# Substitutions in a minibinder against an Anaerospora helix-turn-helix protein

The target is a helix-turn-helix protein from Anaerospora, or possibly one domain of it. The site lies mainly on helices in the C-terminal half of the sequence, where a hydrophobic surface is bordered by charged side chains.

Target sequence: MIKPQYALRLAELRSARGLTQQQLADLTGLTRGRLNNYEQGTREPDLVTLQSLADFFQVTTDFLLGRTDTTGDFTAETMSKIDQALDEDPELLAFWLETKKRPDLQLFLKQVKSASPKAIRQMMTIIKMIEEEESDES

The binder has 74 residues in three helices, with helix 3 supplying most of the interface.

Starting sequence: MDEFDEILEGLEGADREELEEAFRRLTRMARRVVRELREGEDLSDEERRRLRRQARRILMAMVGVQFLIQAMDQ

Structure prediction before any mutation:
Amino acid sequence: MIKPQYALRLAELRSARGLTQQQLADLTGLTRGRLNNYEQGTREPDLVTLQSLADFFQVTTDFLLGRTDTTGDFTAETMSKIDQALDEDPELLAFWLETKKRPDLQLFLKQVKSASPKAIRQMMTIIKMIEEEESDES
Amino acid sequence: MDEFDEILEGLEGADREELEEAFRRLTRMARRVVRELREGEDLSDEERRRLRRQARRILMAMVGVQFLIQAMDQ
């Protein structure tokens, strides 16, 4: 059976946060049974529920619906735009090509693909703080 | 606070034009850092690592800004 994208992504987001279905239900005002039906794809969330889940996870509704995970997702276009911006600077372009292969960039891409614009702005601020405090983490 | 931090703090509430300017500023900053890595003589290993981390942070910020621009073009 093929599950719709919202079901797969909801389960992924919940699992990434380390939440049980009951815990997520408690935090979002849904019942566990309703959430399970969403994650199994047997029930579609209405618009209000979809927006509430997107807000909770700080992702877009388009991400939840799977509209941004196709061959036209933002990752490829973003990489192309950066390649274009750097094309006339061979040394910076070479550095960028090396950076594209790094696991920390790939992790960042996974995070921003699912994030709302507000969350992306916050993540960029947090990334600065994390890099400054890695040696002094308390 | 350096220019990078100012750019990131300015992203709150930024419109599309402001995001495009941020992208251009970040590109110029990355260019400067990579040029220093190339032209810097007798850089210590620690200083070289710091410059490389800085360049990577700037490039990651460019990725984030470009995602924001794309999100506004939906």
């Amino acid at each position: 059976m093929i599950k719709p994208q919202y079901a797969l992504r909801l389960a992924e987001l919940r699992s990434a946060r380390g939440l049980t279905q009951q815990q997520l239900a408690d935090l979002t005002g849904l019942t566990r049974g309703r959430l399970n039906n969403y994650e199994q794809g047997t029930r579609e969330p209405d618009l209000v529920t979809l927006q509430s889940l997107a807000d909770f996870f700080q992702v877009t509704t388009d991400f939840l619906l799977g509209r941004t995970d196709t061959t036209g997702d933002f990752t490829a276009e973003t990489m192309s735009k950066i390649d274009q911006a750097l094309d006339e600077d061979p040394e910076l372009l070479a550095f960028w090509l090396e950076t594209k292969k790094r696991p920390d960039l790939q992790l960042f891409l996974k995070q921003v693909k699912s994030a709302s614009p507000k969350a992306i702005r916050q993540m960029m601020t947090i990334i600065k703080m994390i890099e400054e405090e890695e040696s002094d983490e308390s | 606070m350096d220019e990078f931090d100012e750019i990131l703090e300015g992203l709150e509430g930024a419109d599309r034009e402001e995001l495009e300017e941020a992208f251009r500023r970040l590109t110029r900053m990355a260019r400067r850092v990579v040029r220093e890595l190339r032209e810097g003589e007798d850089l210590s290993d620690e200083e070289r690592r710091r410059l490389r981390r800085q360049a990577r942070r700037i490039l990651m910020a460019m990725v984030g800004v470009q995602f924001l621009i794309q999100a506004m073009d939906q």

All structures and outcomes described here are computational predictions of the interface, not measurements. Each round modifies the baseline, meaning the best design so far, and substitutions always refer to the binder.

## 1. L11D, E12D, R57Y and Q70H

In helix 1, L11 rests on target M124 and makes a backbone hydrogen bond to target R121, which loop residue E12 grazes. In helix 3, R57 forms a salt bridge with target E131, and Q70 lies against target F74 and E77.

The variant is predicted to bind more weakly. Neither aspartate holds a steady contact, Y57 meets target I127, and H70 keeps only F74. Losing both a hydrophobic contact and a salt bridge probably contributes.

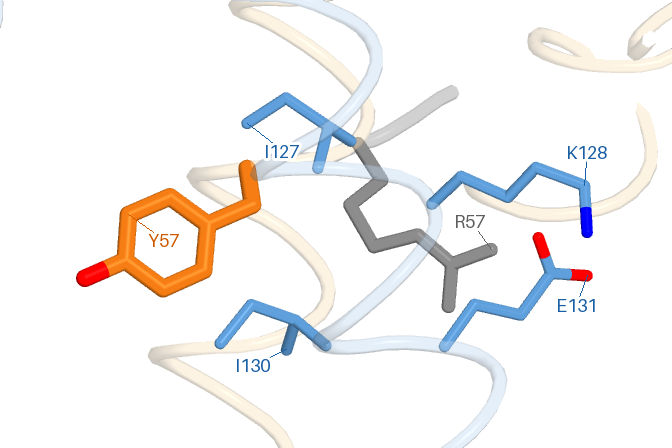
R57Y near target I127 and E131, with the old side chain in gray, the new one in orange and target residues in blue. In every panel, a dashed line is a polar contact in that particular model; a bond that most other predictions lack is treated as absent in the text.

## 2. F67Y and Q70D

F67, in helix 3, sits among target F74, T75, T78, V112 and K113. One turn along, Q70 touches target F74 and E77.

Predicted binding weakens. The binder shifts, and Y67 loses target F74 and T75, although D70 gains a hydrogen bond to target T78 and a salt bridge with K81. The added hydroxyl may fit poorly where a plain phenyl ring sits.

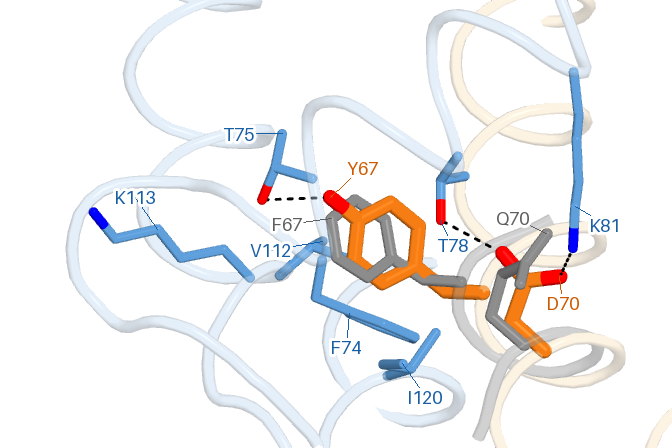
F67Y and Q70D with target F74, T75, T78, K81 and V112.

## 3. L59V and Q66R

Both positions lie in helix 3: L59 contacts target F95, W96 and T99, and Q66 contacts target T78 and K81.

This pair is predicted to bind much more weakly. No reliable arrangement of the complex emerges, so new contacts cannot be assigned. Valine may be too short for the aromatic patch, and arginine may be repelled by target K81.

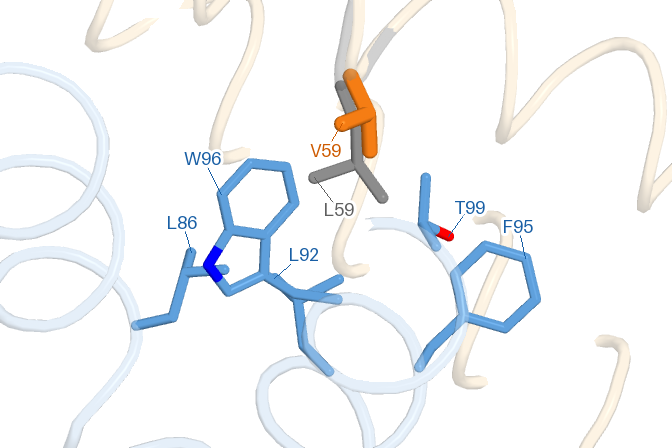
L59V laid onto the baseline pose, beside target F95, W96 and T99.

## 4. L59I and F67I

Isoleucine replaces both the leucine facing target F95, W96 and T99 and the phenylalanine lodged between target F74 and V112.

The result is weaker predicted binding. I59 no longer reaches target T99, and I67 loses target T75 and K113. Both positions remain nonpolar, which suggests that shape and reach matter as well as hydrophobicity.

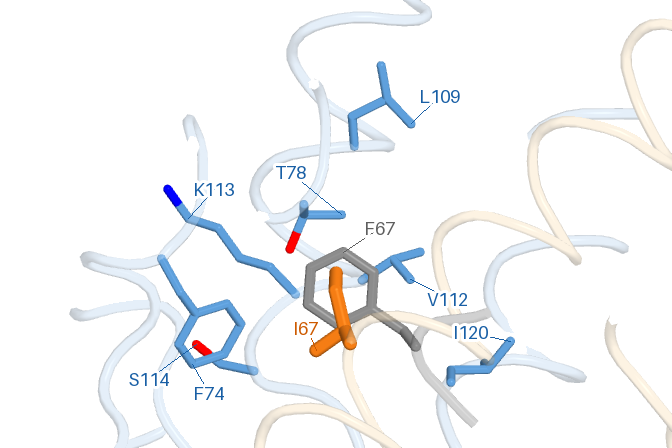
F67I among target F74, T78, V112 and K113.

## 5. Q66S, L68S, A71I and Q74R

In helix 3, Q66 touches target T78 and K81, L68 lies on target P117, I120 and R121, and A71 skims target F74 and P117. The binder's terminal Q74 has no regular partner.

Binding is predicted to be much weaker, and the binder cannot be placed with confidence. The short serines plausibly remove packing, but the four effects cannot be separated.

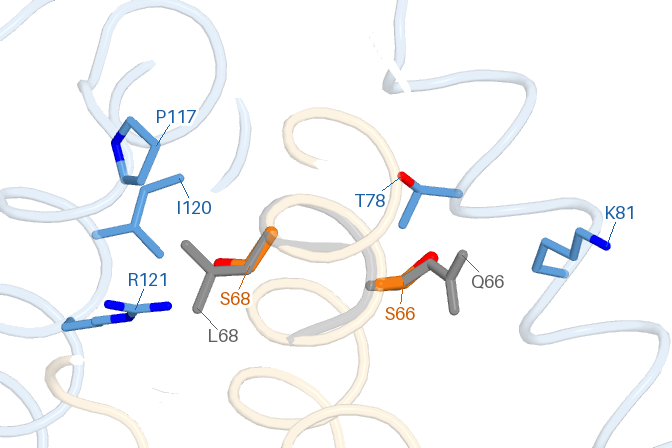
L68S and Q66S laid onto the baseline pose, with target T78, K81, P117, I120 and R121.

## 6. G13A, R56K, M62V and G64Q

Loop residue G13 brushes target R121. In helix 3, R56 contacts target F95 and the like-charged R102, M62 contacts target I82, and G64 lightly touches target F108, I120 and M124.

The combination is predicted to bind far more weakly. Its placement is uncertain, so contacts offer no explanation. One possibility is that position 64 has little room for a side chain.

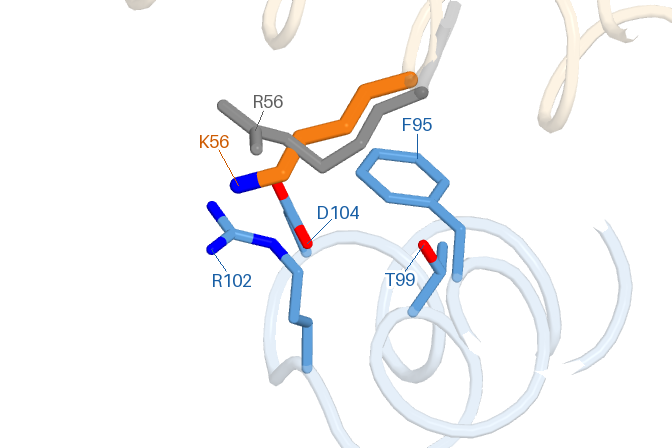
R56K laid onto the baseline pose, near target F95, T99, R102 and D104.

## 7. R38M and A55I

R38, in helix 2, forms a salt bridge with target E91, while A55, in helix 3, sits against target F95.

Predicted binding falls sharply, with no dependable model of the complex. Methionine cannot keep the charge pair, and branched isoleucine may crowd the F95 ring. Either could be responsible.

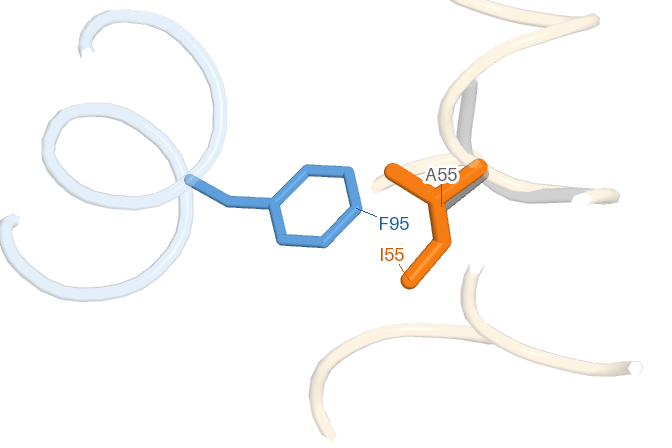
A55I laid onto the baseline pose, next to target F95.

## 8. A30V, R57K, V63Q and Q70R

A30, in helix 2, touches target L92. In helix 3, R57 pairs with target E131, V63 nestles against target I82, W96 and F108, and Q70 meets target F74 and E77.

This variant is predicted to bind much more weakly, and in a different pose. K57 preserves the salt bridge and R70 forms one with target D73, but V30 leaves L92 and Q63 retains only W96. A polar amide in the hydrophobic center is a likely cost.

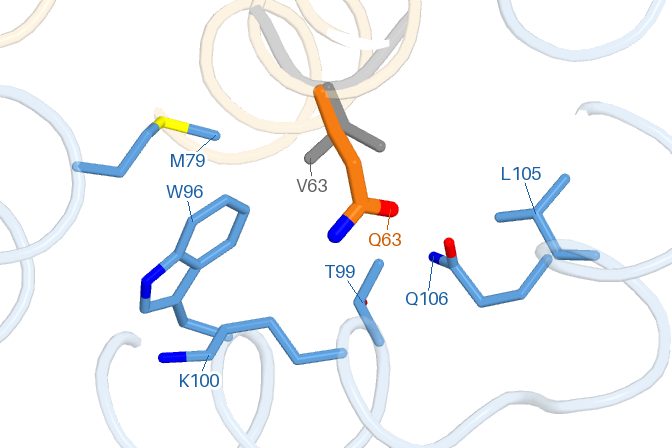
V63Q with the old binder laid onto the new pose, near target M79, W96 and L105.

## 9. Q54K and A71W

The baseline is still the starting design. In helix 3, Q54 has no steady target contact, and A71 only just reaches target F74 and P117.

The pair is predicted to bind more tightly, and both substitutions enter the baseline. W71 spreads across target T60, G72, F74 and P117, K54 grazes target E131, and binder V63 gains target T78. The contacts suggest that the large indole covers previously unused surface, although it is not tested alone.

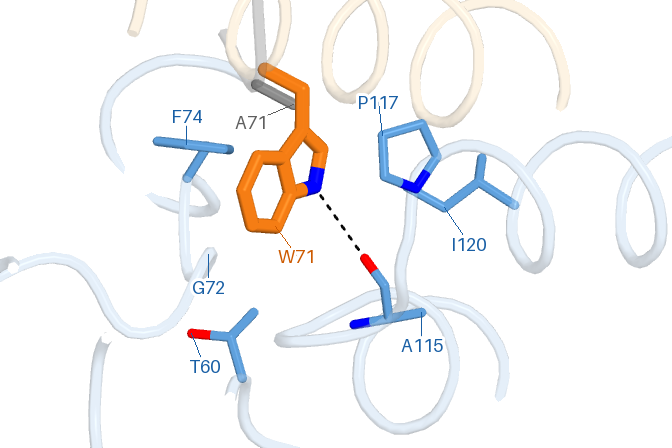
A71W with target T60, G72, F74 and P117.

## 10. A14Y and W71T

Loop residue A14 makes marginal contact with target R121, and W71 covers target T60, G72, F74 and P117.

Much weaker binding is predicted. Y14 adds no appreciable contact, while T71 keeps only P117. This supports the inference that position 71 benefits from a large side chain.

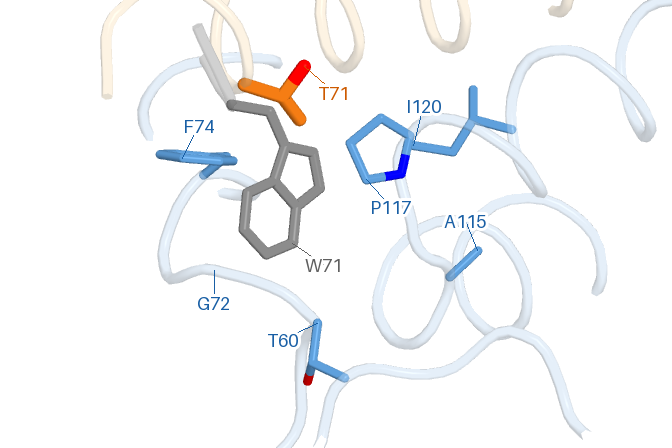
W71T with target T60, G72, F74 and P117.

## 11. G64V and F67D

G64 faces target F108, I120 and M124 with little contact. F67 is surrounded by target D73, F74, T75, T78, V112 and K113.

The design is predicted to bind far more weakly. In a shifted pose, V64 meets F108, D67 retains only F74 and V112, and binder M62, V63 and L68 each lose packing. Partly burying a carboxylate in place of an aromatic ring is probably costly.

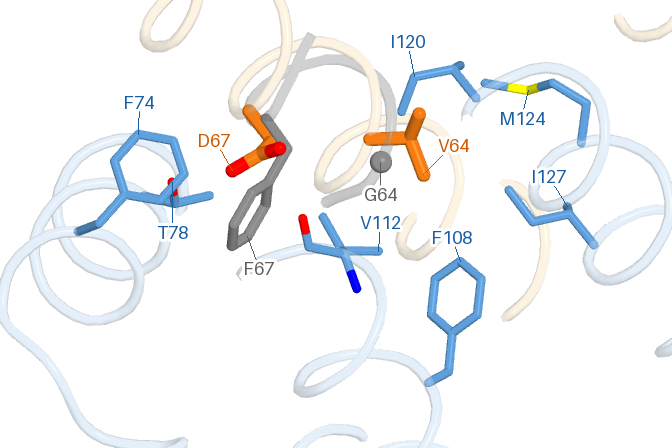
F67D and G64V with target F74, T78, F108, V112 and I120.

## 12. L11E, F23R, R38E and K54Y

L11 contacts target M124 and R121, and F23, in helix 2, rests on target I82 and A85. R38 pairs with target E91, and K54 brushes target E131.

Predicted binding is much weaker, and the binder's position is unresolved. Two hydrophobic side chains become charged, and E38 would face the like-charged E91. Any of these could disrupt the interface.

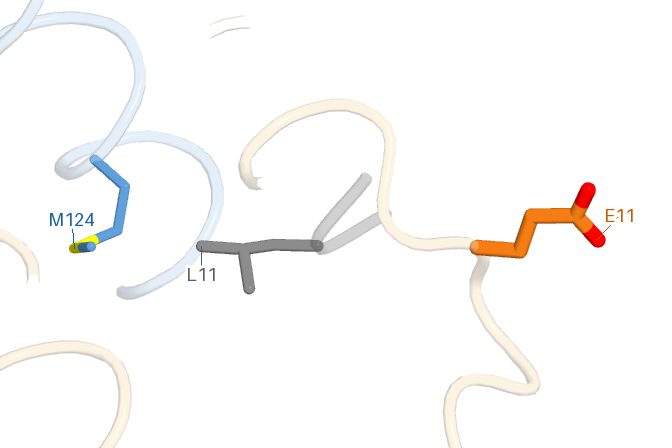
L11E laid onto the baseline pose, beside target M124.

## 13. G64V and F67H

Valine again replaces the glycine facing target F108, I120 and M124, while histidine replaces the phenylalanine among target F74, T78, V112 and their neighbors.

These substitutions greatly weaken predicted binding. V64 contacts F108 and I120. H67 hydrogen-bonds to the backbone of target V112 but packs only against F74 and V112. The new bond may not repay the lost packing, though G64V, shared with round 11, could contribute to both results.

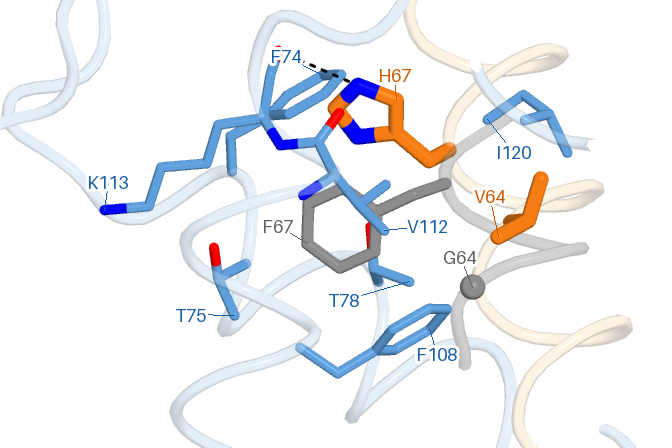
F67H and G64V with target F74, F108, V112 and I120.

## 14. D5A, L59F, V63I and Q70D

D5, in helix 1, touches target K128 and lies near the like-charged E132. L59 contacts target F95, W96 and T99; V63 contacts target T78, I82, W96 and F108; and Q70 contacts target F74 and E77.

Tighter binding is predicted, and all four substitutions join the baseline. A5 meets target E132 without repulsion, F59 adds target L92, and I63 exchanges target T78 for M79. D70 hydrogen-bonds to target T78 and pairs with K81, and binder K54 now pairs with target E131. Fuller packing and better charge matching probably outweigh contacts lost at binder A30, V34 and R52. D70 makes the same bonds in round 2, so these alone do not ensure a gain.

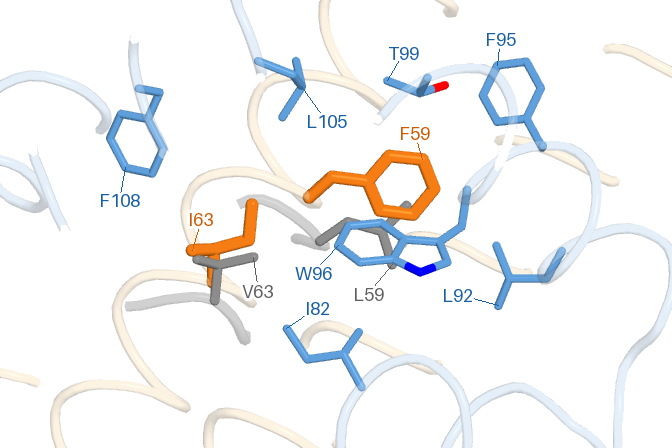
V63I and L59F with target I82, L92, F95, W96 and F108.

## 15. A30L, F59H, M60N and F67S

A30 now only grazes target L92. Along helix 3, F59 covers target L92, F95, W96 and T99, M60 contacts target D104, L105 and F108, and F67 fills its site by target F74, L109 and V112.

The variant is predicted to bind much more weakly and has no well-defined bound arrangement. Making three central side chains polar likely dismantles the helix's hydrophobic face.

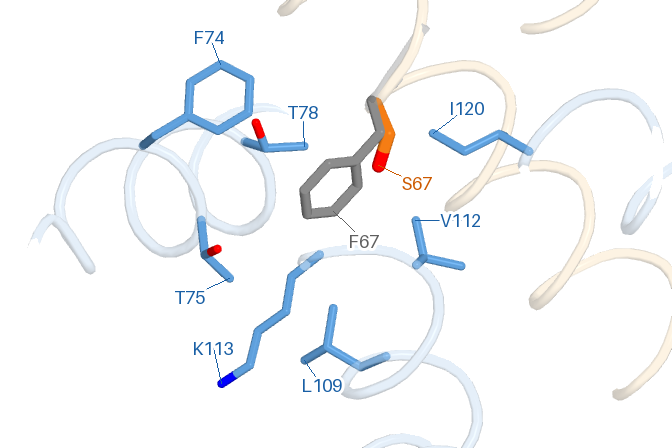
F67S laid onto the baseline pose, among target F74, T78, L109 and V112.

## 16. L8K and Q66F

L8, in helix 1, lies against target M124, I127 and K128. Q66 contacts target T78, K81 and I82.

A large drop in binding is predicted. F66 keeps the same partners, but K8 holds none steadily, and binder F4 loses target I127 and E131. This points to a loosening of helix 1, although a cost from F66 cannot be excluded.

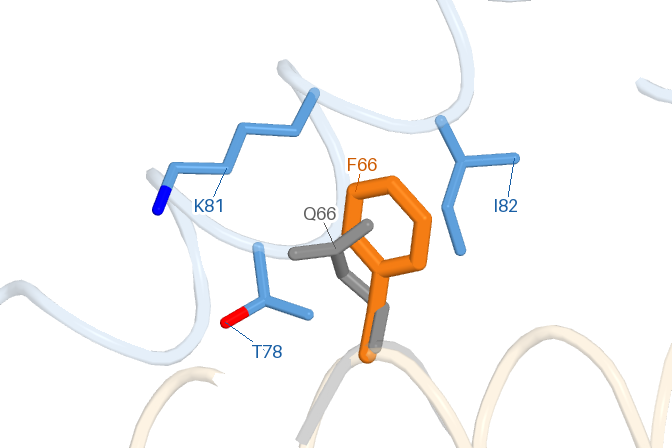
Q66F with the old binder laid onto the new pose, beside target T78, K81 and I82.

## Final design

The best design is that of round 14, carrying D5A, Q54K, L59F, V63I, Q70D and A71W. It is predicted to bind much more tightly than the starting design, and its interface is modelled with confidence.

Final sequence: MDEFAEILEGLEGADREELEEAFRRLTRMARRVVRELREGEDLSDEERRRLRRKARRIFMAMIGVQFLIDWMDQ

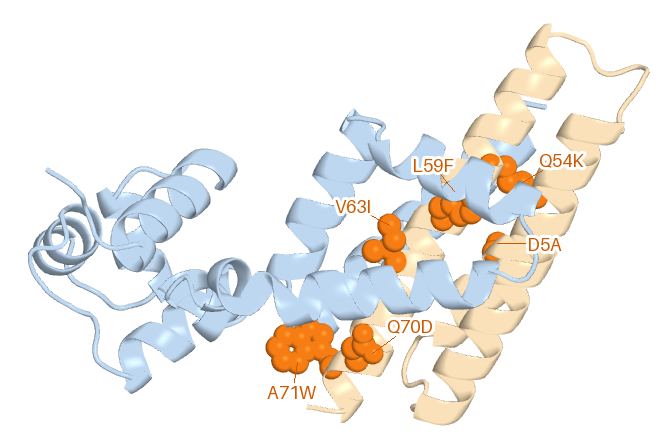
The whole final complex, with the target in pale blue, the binder in pale orange and side chains that differ from the start as orange spheres.

## What the target wants from a binder

Because substitutions come in groups, preferences at single positions are inferences. The predictions favor a continuous hydrophobic face on helix 3: F59 against target L92, F95 and W96; M60 and I63 around target F108; F67 between target F74 and V112; L68 on target I120; and a large side chain such as W71 by target P117. Nonpolar residues on the other helices extend this face, with L8 and L11 on target M124 and F23 on target I82.

Around the edge, the predictions favor complementary charges: binder R31 with target D89, binder K54 and R57 with target E131, and binder D70 with target K81. Neutral A5 appears to suit the acidic target E132.

They disfavor polar or charged replacements in the hydrophobic face, and every variant that replaces F67 is predicted to bind more weakly. More tentatively, they favor keeping binder R38 and avoiding added bulk at binder A55 and G64. A new hydrogen bond or salt bridge appears to be a poor trade for central packing.